# Reading an Antibody Interface on Ferredoxin, One Mutation Set at a Time

The target is Ferredoxin, from Alcaligenaceae.

Target sequence: MTTPAAGLSRNADEPQGDGAPGARHRIELCRDSSCQAMGGDRLANHVRKKLGCEFHSHSCDGVFALEPVDCLGLCARSPGMLIDGIPYAQLTPRRFDKILDYIRKAAS

Starting antibody, heavy and light variable domains: VH: EVQLVESGGGLVQPGGSLRLSCAASGYTSRRSFINWVRQAPGKGLEWVGWISESSGRTTYAADFKRRFTFSLDTSKSTAYLQMNSLRAEDTAVYYCAKISGNNGYFIAALGVWGQGTLVTVSS VL: DIQLTQSPSSLSASVGDRVTITCSASQDIHFELNWYQQKPGKAPKVLIYFSDRLLSGVPSRFSGSGSGTDFTLTISSLQPEDFATYYCQQTEFRRWTFGQGTKVEIK

Predicted structure:
């Protein structure tokens, strides 16, 4: 016997555009020591502020999930991240924001 | 190690439909995308779009969104490209491709390609 | 969408020549720019990723440079097997795009 969850009326959201309905974009931010030497801690602080969440959580609007990741093989171009499995290297706070803004605009 | 094989190409009349397959063999990654890239005879490479193997999220190049649909059958390790309302300008070799990466390292480059399958749209 | 424009569209050169191909992006793509080589009848092969990173097994005569909007592929000493078409590709923005290609012919 399963207890019904609080009743949620879901429109049948068909995947008709870019991206699946309800899925978050997964950001995996490199926490390797080489990234820390290249300013990775400063970037991580910025990312948490920008998203409004901690690692292992998601942004308030539910669009992004934030996770840590070890070594991405980007040693010469740290700090790096993956978004939806796609690697980005040599990140700065400003560049991170532009990448996020593009993804948010494409989702709207 | 990872190999991609396209199939399903052939001759089709304008207005027709065709479904291409991209079968993956060898080692498969949980964090992978199947990209579709086409090349008309004598022309350059044209990115059609991708589908995420983990989430099913799709991204299409703007010109293809209305007529082309990606799907997956994870039980067969196969991605599909459904093409509808085909036109002569859709004549091309269609490739599937994945980003290079194994052993926990990924690069944002298409390092694994199939051989391509030819689609000819002609009366 | 990001437009990538390669120059020249084609060129002819002799074995041993230094060959330079450029790729210009319509927006800042930082260094998320790849170079591919395609020989007739074959699938493309990635040579360079992140603008200047050479894939393992690619000859050292190939090199890449640039960031932002202007990028260059250089072949320091052209060899007969380098007859091919070369494409740039951007991955900064989610709708990936290719340049139109540059055909390199050996004299």
């Amino acid at each position: 016997m399963t207890t019904p969850a609080a009743g949620l009326s879901r429109n049948a959201d068909e995947p008709q555009g870019d991206g699946a309905p309800g899925a978050r974009h997964r950001i995996e931010l490199c926490r390797d020591s080489s990234c820390q030497a290249m300013g990775g801690d400063r970037l991580a602080n910025h990312v948490r502020k920008k998203l409004g969440c901690e690692f292992h959580s998601h942004s308030c609007d539910g669009v992004f999930a934030l996770e840590p990741v070890d070594c991405l093989g980007l040693c010469a171009r740290s700090p790096g991240m993956l978004i939806d499995g796609i690697p980005y290297a040599q990140l700065t706070p400003r560049r991170f924001d532009k990448i996020l803004d593009y993804i948010r605009k494409a989702a709207s | 190690e990872v190999q991609l094989v396209e199939s399903g190409g052939g001759l089709v009349q304008p207005g027709g439909s065709l479904r291409l397959s991209c079968a993956a063999s060898g080692y498969t990654s949980r964090r992978s995308f199947i990209n579709w890239v086409r090349q008309a005879p004598g022309k350059g490479l044209e990115w059609v779009g991708w589908i995420s193997e983990s989430s099913g999220r799709t991204t299409y190049a703007a010109d293809f969104k209305r007529r082309f649909t990606f799907s997956l059958d994870t039980s067969k390790s196969t991605a599909y490209l459904q093409m509808n309302s085909l036109r002569a300008e859709d004549t091309a070799v269609y490739y599937c491709a994945k980003i290079s990466g194994n052993n926990g390292y990924f690069i944002a480059a298409l390092g694994v390609w199939g051989q391509g399958t030819l689609v000819t749209v002609s009366s | 969408d990001i437009q990538l424009t390669q120059s020249p569209s084609s060129l002819s050169a002799s074995v041993g020549d230094r060959v330079t191909i450029t790729c210009s992006a319509s927006q800042d793509i930082h260094f998320e720019l790849n170079w591919y080589q395609q020989k007739p009848g074959k699938a493309p092969k990635v040579l360079i990723y992140f603008s200047d990173r050479l894939l393992s097994g690619v000859p050292s005569r190939f090199s890449g440079s640039g960031s932002g909007t202007d990028f260059t592929l250089t072949i320091s000493s052209l060899q007969p097997e380098d007859f091919a078409t070369y494409y740039c590709q951007q991955t900064e923005f989610r709708r990936w795009t290719f340049g139109q290609g540059t055909k390199v012919e050996i004299k």

All structures and binding effects here are computed by a model, not measured. Residues are numbered sequentially along each chain.

## Heavy R57L, heavy F106Y and light F31N

The heavy chain changes R to L at position 57 in CDR-H2 and F to Y at position 106 in CDR-H3, while the light chain changes F to N at position 31 in CDR-L1. What happens to predicted binding?

Result: The predicted effect is positive, and this variant becomes the running best. Heavy R57 hydrogen-bonds to the backbone of the target's A23 and packs on H25; L57 keeps to the same spot through packing alone. Heavy Y106 still packs on the target's P87 and adds L82. Light F31 gives up packing on R77, A89 and Q90 for a hydrogen bond to Q90. Perhaps polar N suits Q90 better than F does, but the three mutations cannot be separated.

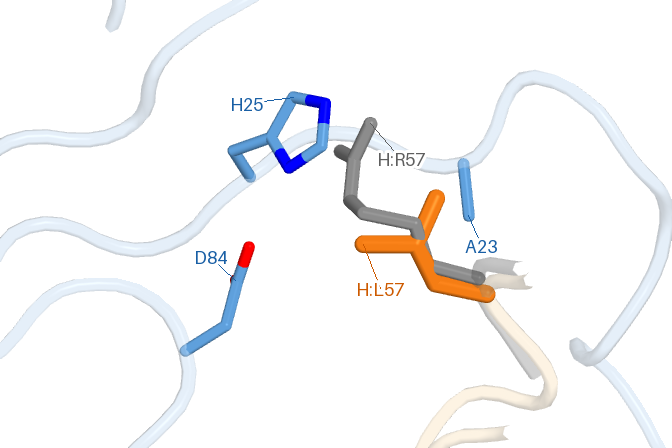
Heavy R57L, with the old binder laid onto the new pose: old side chain gray, new one orange, and the target's A23, H25 and D84 blue. Here and below, any dashes link polar atoms that lie close in one sampled model; the discussion ignores those that don't recur across predictions.

## Heavy I34L, heavy Y106L and light T91Y

Now I becomes L at heavy position 34 in CDR-H1, Y becomes L at heavy position 106, and T becomes Y at light position 91 in CDR-L3. Does the interface tolerate all three?

Result: A large predicted loss; the running best stays. The model finds no pose it trusts for this variant, so there are no new contacts to compare. In the running best, heavy Y106 packs on the target's L82 and P87, light T91 has only slight contact with I86 and Y88, and heavy I34 has no steady contact. Which mutation does the damage remains open.

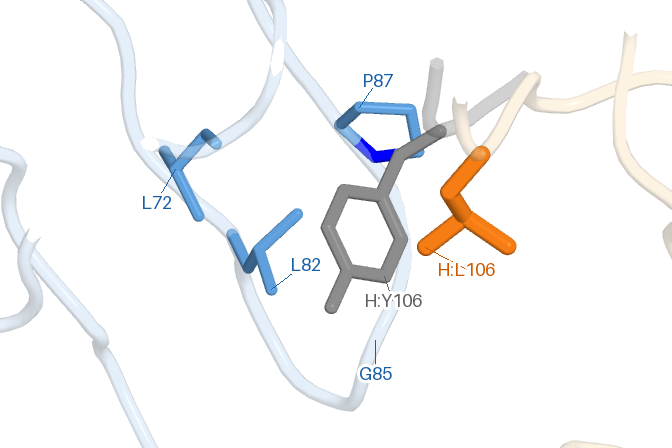
Heavy Y106L, with the variant laid onto the earlier design's pose, near the target's L72, L82, G85 and P87.

## Light E32N and light R53I

Two charged light-chain residues become uncharged: E to N at position 32 in CDR-L1, and R to I at position 53 in CDR-L2. Is the loss of charge costly?

Result: No, this variant is predicted to bind more tightly and is the new running best. Light E32 forms a salt bridge with the target's R95. N32 replaces it with a hydrogen bond to R95, another from its side chain to the backbone of P87, and packing on Y88. Light R53 sits near the target's R77, positive beside positive; I53 touches R77 only lightly. Relief of that repulsion may help, though the two mutations arrive together.

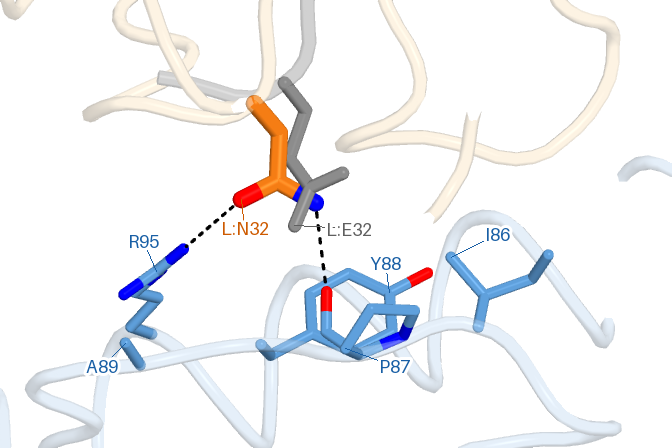
Light E32N beside the target's I86, P87, Y88, A89 and R95.

## Heavy R31S, heavy F33Q and heavy Y105W

In CDR-H1, R becomes S at position 31 and F becomes Q at position 33; in CDR-H3, Y becomes W at position 105. Do these heavy-chain changes add up to anything?

Result: Predicted binding is essentially unchanged, so the running best stays. Heavy R31 lies near the target's R26, a like charge, and S31 makes no steady contact. Heavy F33 packs on D84, whereas Q33 only brushes D84 and I86. Heavy W105 packs on G73 just as Y105 does. One reading is that a large aromatic matters little at position 33, but offsetting effects are possible.

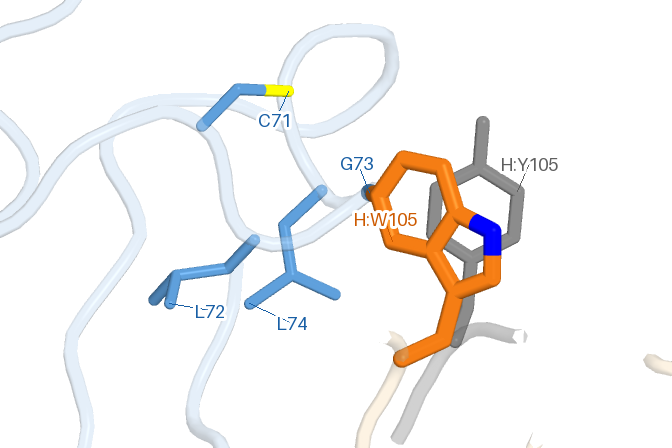
Heavy Y105W near the target's C71, L72, G73 and L74.

## Light Q27H, light H30Q and light I53V

The light chain takes Q to H at position 27 and H to Q at position 30, both in CDR-L1, plus I to V at position 53. How does this set fare?

Result: It shows a predicted loss and is not carried forward. Light Q27 hydrogen-bonds to the target's K98 and Y102, and H27 makes no steady contact. Light Q30 still packs on R95 but lacks the hydrogen bond H30 makes there. Light V53 packs on R77, slightly more contact than I53 has. The missing polar contacts in CDR-L1 may explain the drop, without showing which mutation is responsible.

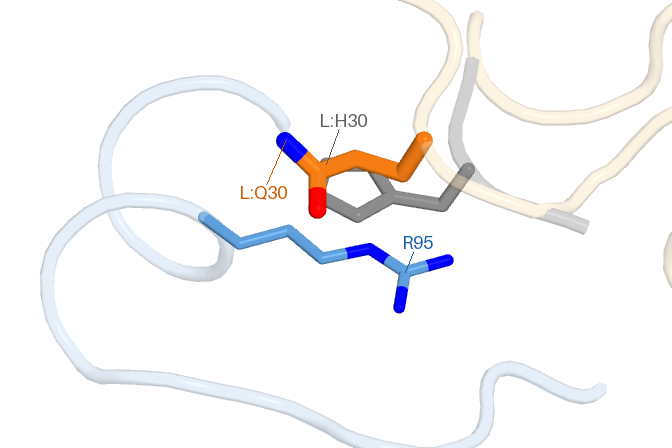
Light H30Q facing the target's R95.

## Heavy Y105S, light H30F and light F93S

Heavy position 105 goes from Y to S, light position 30 from H to F, and light position 93 in CDR-L3 from F to S. Two aromatics leave and one arrives; what is the balance?

Result: No clear predicted change, and the running best stays. Heavy Y105 packs on the target's G73, while S105 has only slight contact with L72 and G73. Light F30 loses a hydrogen bond to R95 but packs on both R95 and K98. Light F93 packs on K98, I99 and Y102; S93 keeps only Y102. Gains and losses may simply offset each other.

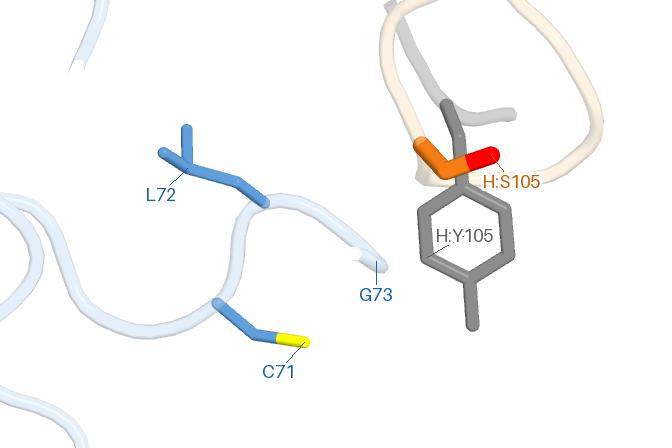
Heavy Y105S near the target's C71, L72 and G73.

## Heavy S54V, heavy L57M and light I53D

In CDR-H2, S becomes V at position 54 and L becomes M at position 57; in CDR-L2, I becomes D at position 53. Does a new acid on the light chain help?

Result: This variant is predicted to bind much more weakly, so the running best is kept. Yet light D53 does form a salt bridge with the target's R77, and heavy M57 packs on R24 and H25 as L57 does. Heavy position 54 has no steady contact either way. Light D52 is already an acid facing R77, so a second negative charge beside it may be unwelcome. The contacts alone do not account for so large a drop.

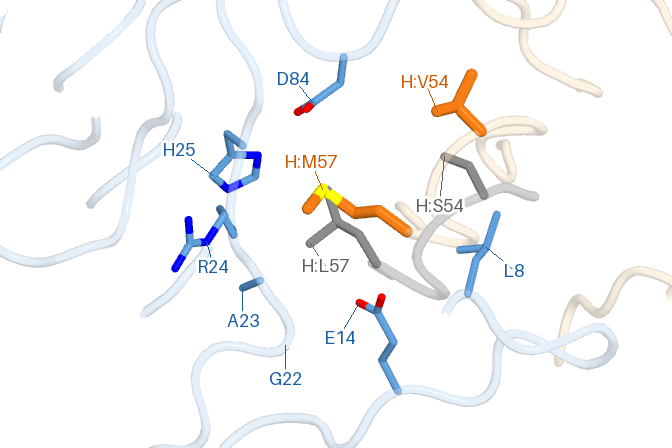
Heavy S54V and heavy L57M near the target's L8, E14, G22, A23, R24, H25 and D84.

## Light F93S and light W96F

Within CDR-L3, F becomes S at position 93 and W becomes F at position 96. Is it safe to trim two large aromatics?

Result: The predicted effect is neutral; the running best stays as it is. Light S93 retains packing on the target's Y102 but drops K98 and I99. Light F96 packs on I86, exactly as W96 does. A smaller aromatic ring seems enough to cover nonpolar I86.

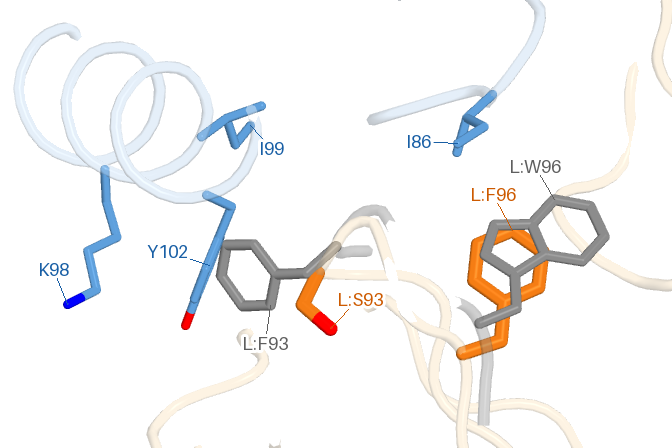
Light F93S and light W96F near the target's I86, K98, I99 and Y102.

## Light F93S, light R94P and light W96F

The same two mutations return, joined by R to P at light position 94. What does the extra one contribute?

Result: A predicted gain, giving a new running best. Since the other two mutations make no clear difference as a pair, the improvement points to R94P, at least in their company. Light R94 forms a salt bridge with the target's D84 and packs on I103 and A106. P94 gives up that charge pair and packs on Y102 and I103. A compact nonpolar residue probably suits this largely nonpolar patch better than a charged one.

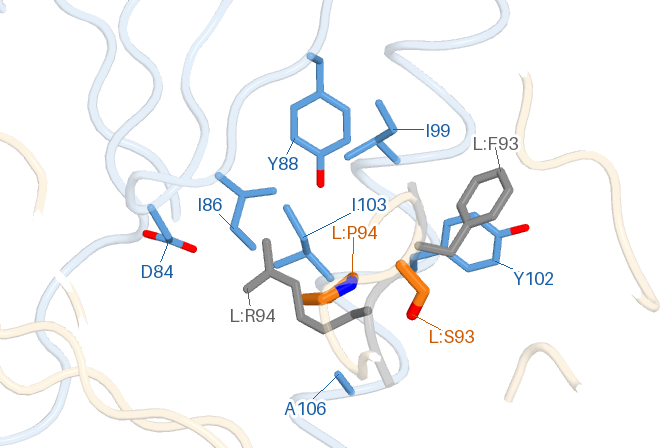
Light R94P and light F93S among the target's D84, I86, Y88, I99, Y102, I103 and A106.

## Heavy I99M, heavy Y105F and light E92D

These are three conservative-looking swaps: I to M at heavy position 99 and Y to F at heavy position 105, both in CDR-H3, and E to D at light position 92 in CDR-L3. Are they as mild as they look?

Result: Far from it: the predicted loss is large, and the running best stays. No trustworthy pose emerges, so new contacts cannot be read. In the running best, heavy I99 packs on the target's P87 and heavy Y105 on G73, while light E92 forms a salt bridge with R95 and a backbone hydrogen bond to Y88. D is shorter than E and may reach R95 less well, but nothing here isolates it.

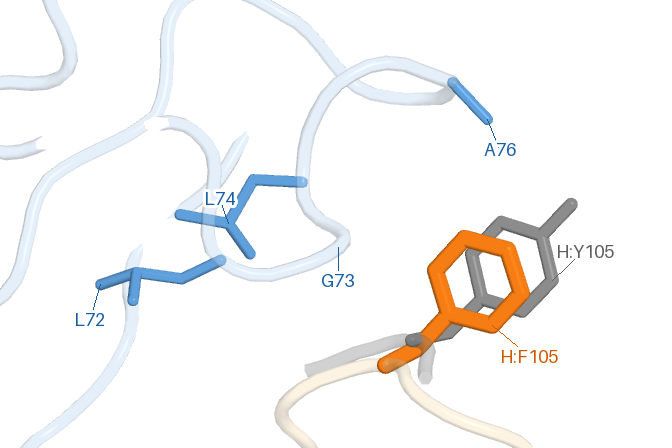
Heavy Y105F, with the variant laid onto the earlier design's pose, near the target's L72, G73, L74 and A76.

## Heavy L57F and heavy T59A

CDR-H2 changes L to F at position 57 and T to A at position 59. Does a larger nonpolar side chain at 57 do better?

Result: The predicted effect is negative, and the mutations are dropped. Heavy L57 packs on the target's H25, while F57 packs on R24 instead. Position 59 has the same slight contact with A106 before and after. That makes the bulkier F57 the likelier cause, though T59A is never tested alone.

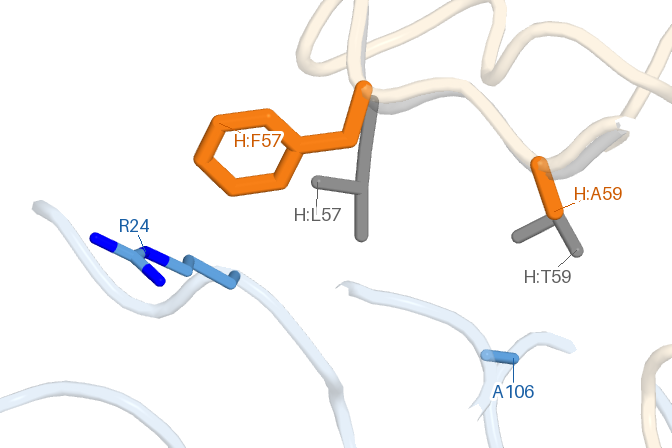
Heavy L57F and heavy T59A, with the old binder laid onto the new pose, near the target's R24 and A106.

## Heavy R30G, heavy R31K and light N32Q

In CDR-H1, R becomes G at position 30 and R becomes K at position 31; in CDR-L1, N becomes Q at position 32. Which way does predicted binding move?

Result: It hardly moves, and the running best stays. Heavy R31 has a salt bridge with the target's E28 and packs on E28 and L82; K31 has no steady contact. Heavy position 30 has none before or after. Light Q32 keeps the side-chain hydrogen bond to the backbone of P87 and the packing on Y88, but loses its hydrogen bond to R95. The shared amide group of N and Q may be what keeps position 32 working.

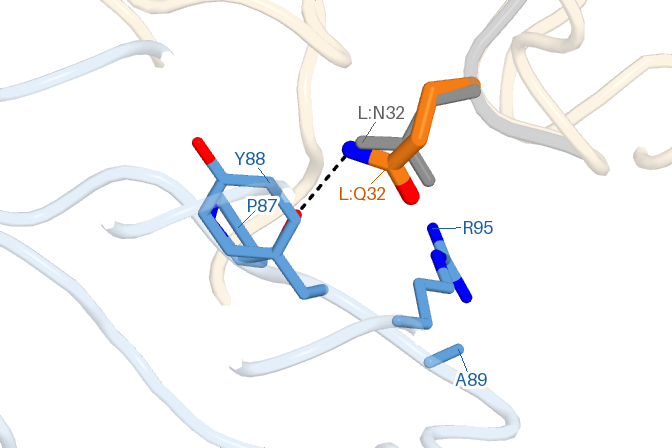
Light N32Q beside the target's P87, Y88, A89 and R95.

## Heavy T28V, heavy S54Y and light S93R

T becomes V at heavy position 28 in CDR-H1, S becomes Y at heavy position 54, and S becomes R at light position 93. Do larger side chains bring tighter predicted binding?

Result: This variant is predicted to bind more weakly, so the running best stands. That comes despite new contacts: heavy Y54 packs on the target's E14 and R26, and light R93 adds a hydrogen bond to Y102 while still packing there. Heavy position 28 remains without steady contact. Elsewhere, heavy W50 loses its packing on D84. A positive R93 may also sit poorly near the target's basic R95 and K98, but the mutations are not separated.

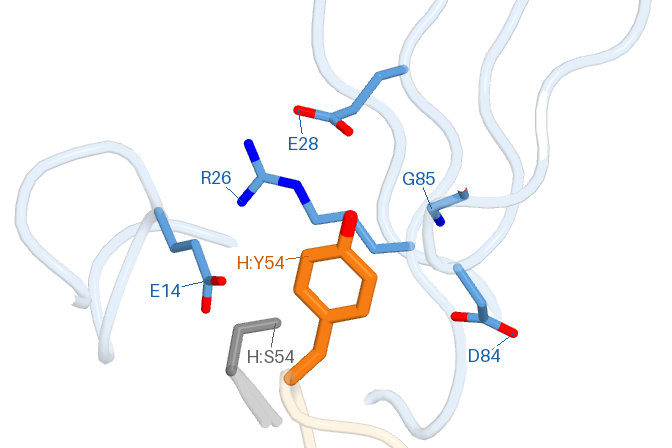
Heavy S54Y near the target's E14, R26, E28, D84 and G85.

## Heavy F33A and heavy G111S

F becomes A at heavy position 33, and G becomes S at heavy position 111 in CDR-H3. What does losing an aromatic do here?

Result: A predicted gain, and the variant becomes the running best. Heavy F33 packs on the target's G85 and I86; A33 has only slight contact with D84. Position 111 has no steady contact in either design. A smaller side chain at 33 may ease crowding, but a contribution from G111S cannot be excluded.

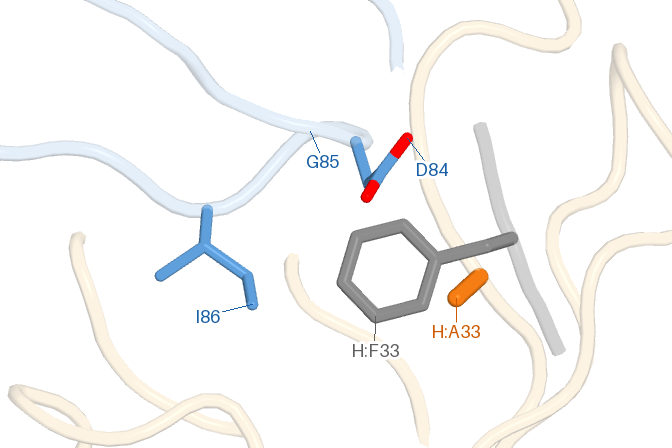
Heavy F33A near the target's D84, G85 and I86.

## Heavy S32Q and heavy G56S

S becomes Q at heavy position 32 in CDR-H1, and G becomes S at heavy position 56 in CDR-H2. Does a longer polar side chain at 32 pay off?

Result: Not noticeably; predicted binding stays level and so does the running best. Heavy Q32 packs on the target's G85, where S32 has only slight contact with D84 and G85. Position 56 makes no steady contact in either case. The extra touch on a small glycine may be worth little.

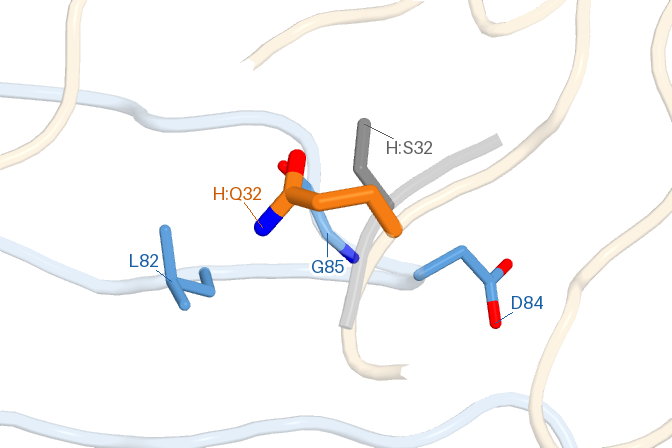
Heavy S32Q near the target's L82, D84 and G85.

## Heavy R31K and heavy S55N

R becomes K at heavy position 31 while S becomes N at heavy position 55 in CDR-H2. Is one positive charge as good as another?

Result: The prediction shows no meaningful difference, and the running best remains. Heavy R31 has a salt bridge with the target's E28 and a backbone-to-backbone hydrogen bond with G85; K31 has no steady contact. Heavy N55 packs on A23 and its side chain hydrogen-bonds to the backbone of R24, where S55 has only slight contact. The new polar contact may offset the lost charge pair.

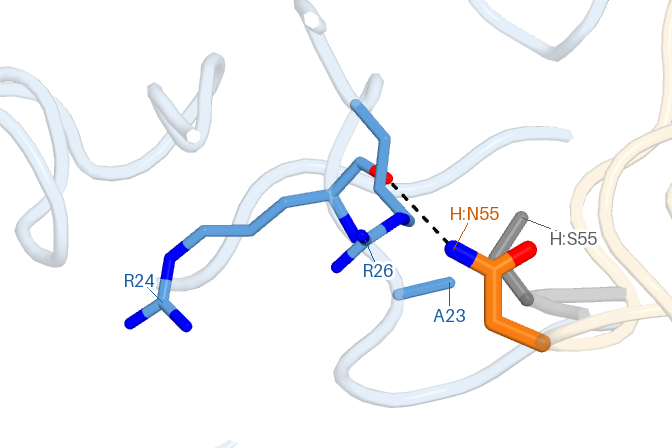
Heavy S55N near the target's A23, R24 and R26.

## Heavy S55E and light H30T

S becomes E at heavy position 55, and H becomes T at light position 30. Can an acid exploit the basic residues nearby?

Result: Predicted binding is about the same, so nothing is carried forward. Heavy E55 packs on the target's A23 and R26 and hydrogen-bonds through its side chain to the backbone of R24. Light T30 keeps packing on R95 and adds a hydrogen bond to it, while light N31 loses its own. Such exchanges may cancel out.

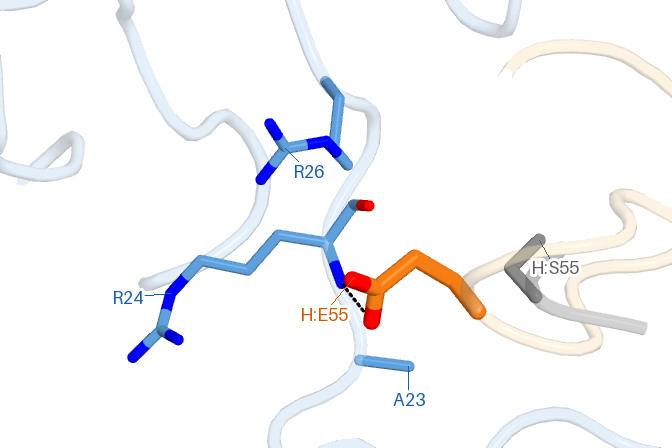
Heavy S55E near the target's A23, R24 and R26.

## Heavy R31H and heavy S32D

CDR-H1 takes R to H at position 31 and S to D at position 32. Does this pair shift the balance?

Result: No clear predicted shift; the running best is retained. Heavy H31 has no steady contact, so the salt bridge with the target's E28 and the backbone pairing with G85 are both gone. Heavy D32 has only slight contact with G85. The E28 salt bridge again seems to contribute little overall.

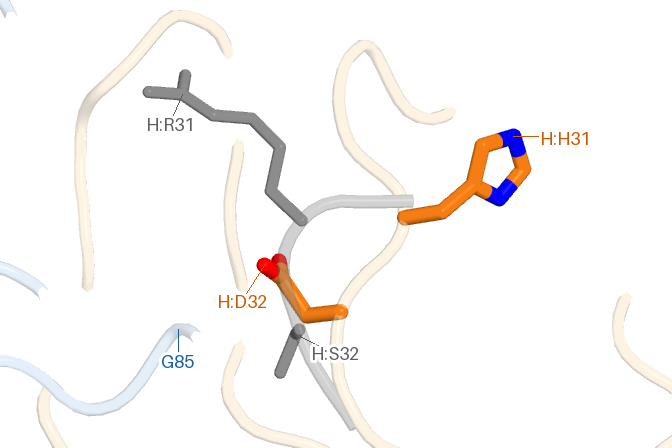
Heavy R31H and heavy S32D, with the old binder laid onto the new pose, near the target's G85.

## The overall best design

The variant that introduces heavy F33A and G111S is the overall best, with a large predicted improvement over the starting antibody. It also carries heavy R57L and F106Y, and light F31N, E32N, R53I, F93S, R94P and W96F.

Final sequence: VH: EVQLVESGGGLVQPGGSLRLSCAASGYTSRRSAINWVRQAPGKGLEWVGWISESSGLTTYAADFKRRFTFSLDTSKSTAYLQMNSLRAEDTAVYYCAKISGNNGYYIAALSVWGQGTLVTVSS VL: DIQLTQSPSSLSASVGDRVTITCSASQDIHNNLNWYQQKPGKAPKVLIYFSDILLSGVPSRFSGSGSGTDFTLTISSLQPEDFATYYCQQTESPRFTFGQGTKVEIK

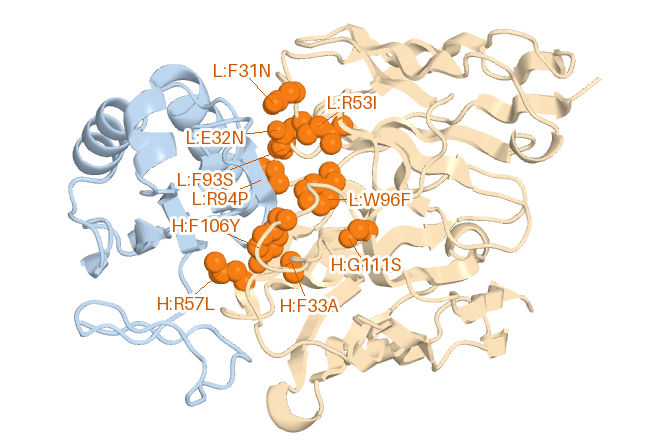
The whole final complex, with the target pale blue, the binder pale orange and the side chains that differ from the start shown as orange spheres.

## What this target wants from a binder

The predictions favor a nonpolar center ringed by a few well-placed polar contacts. On the heavy chain, W50, I99, Y106 and A108 cover the target's I86 and P87 region. Keeping Y at 106 and I at 99 is prudent, since L and M there appear only in losing sets. At 57, L is favored: R gives way to it in a winning set, and M and F both appear in losing ones. Position 33 seems to need no large aromatic. Position 31 tolerates S, K and H in sets with no clear change, so its salt bridge looks dispensable.

On the light chain, position 32 favors an uncharged amide, N or Q, that reaches the backbone of P87. F50 packs along L74 to A89, D52 pairs with R77, and E92 pairs with R95; F50 and D52 are never varied, so their importance is inferred from contacts alone. F is sufficient at 96, S is acceptable at 93, and P at 94 has the clearest individual support.

Things to avoid, with less certainty because the mutations come in groups, are a positive charge beside R77, a second acid next to light D52, and R at light position 93. The broader lesson is that extra contacts do not guarantee a better prediction: several variants gain a salt bridge or hydrogen bond and still fare no better, or worse.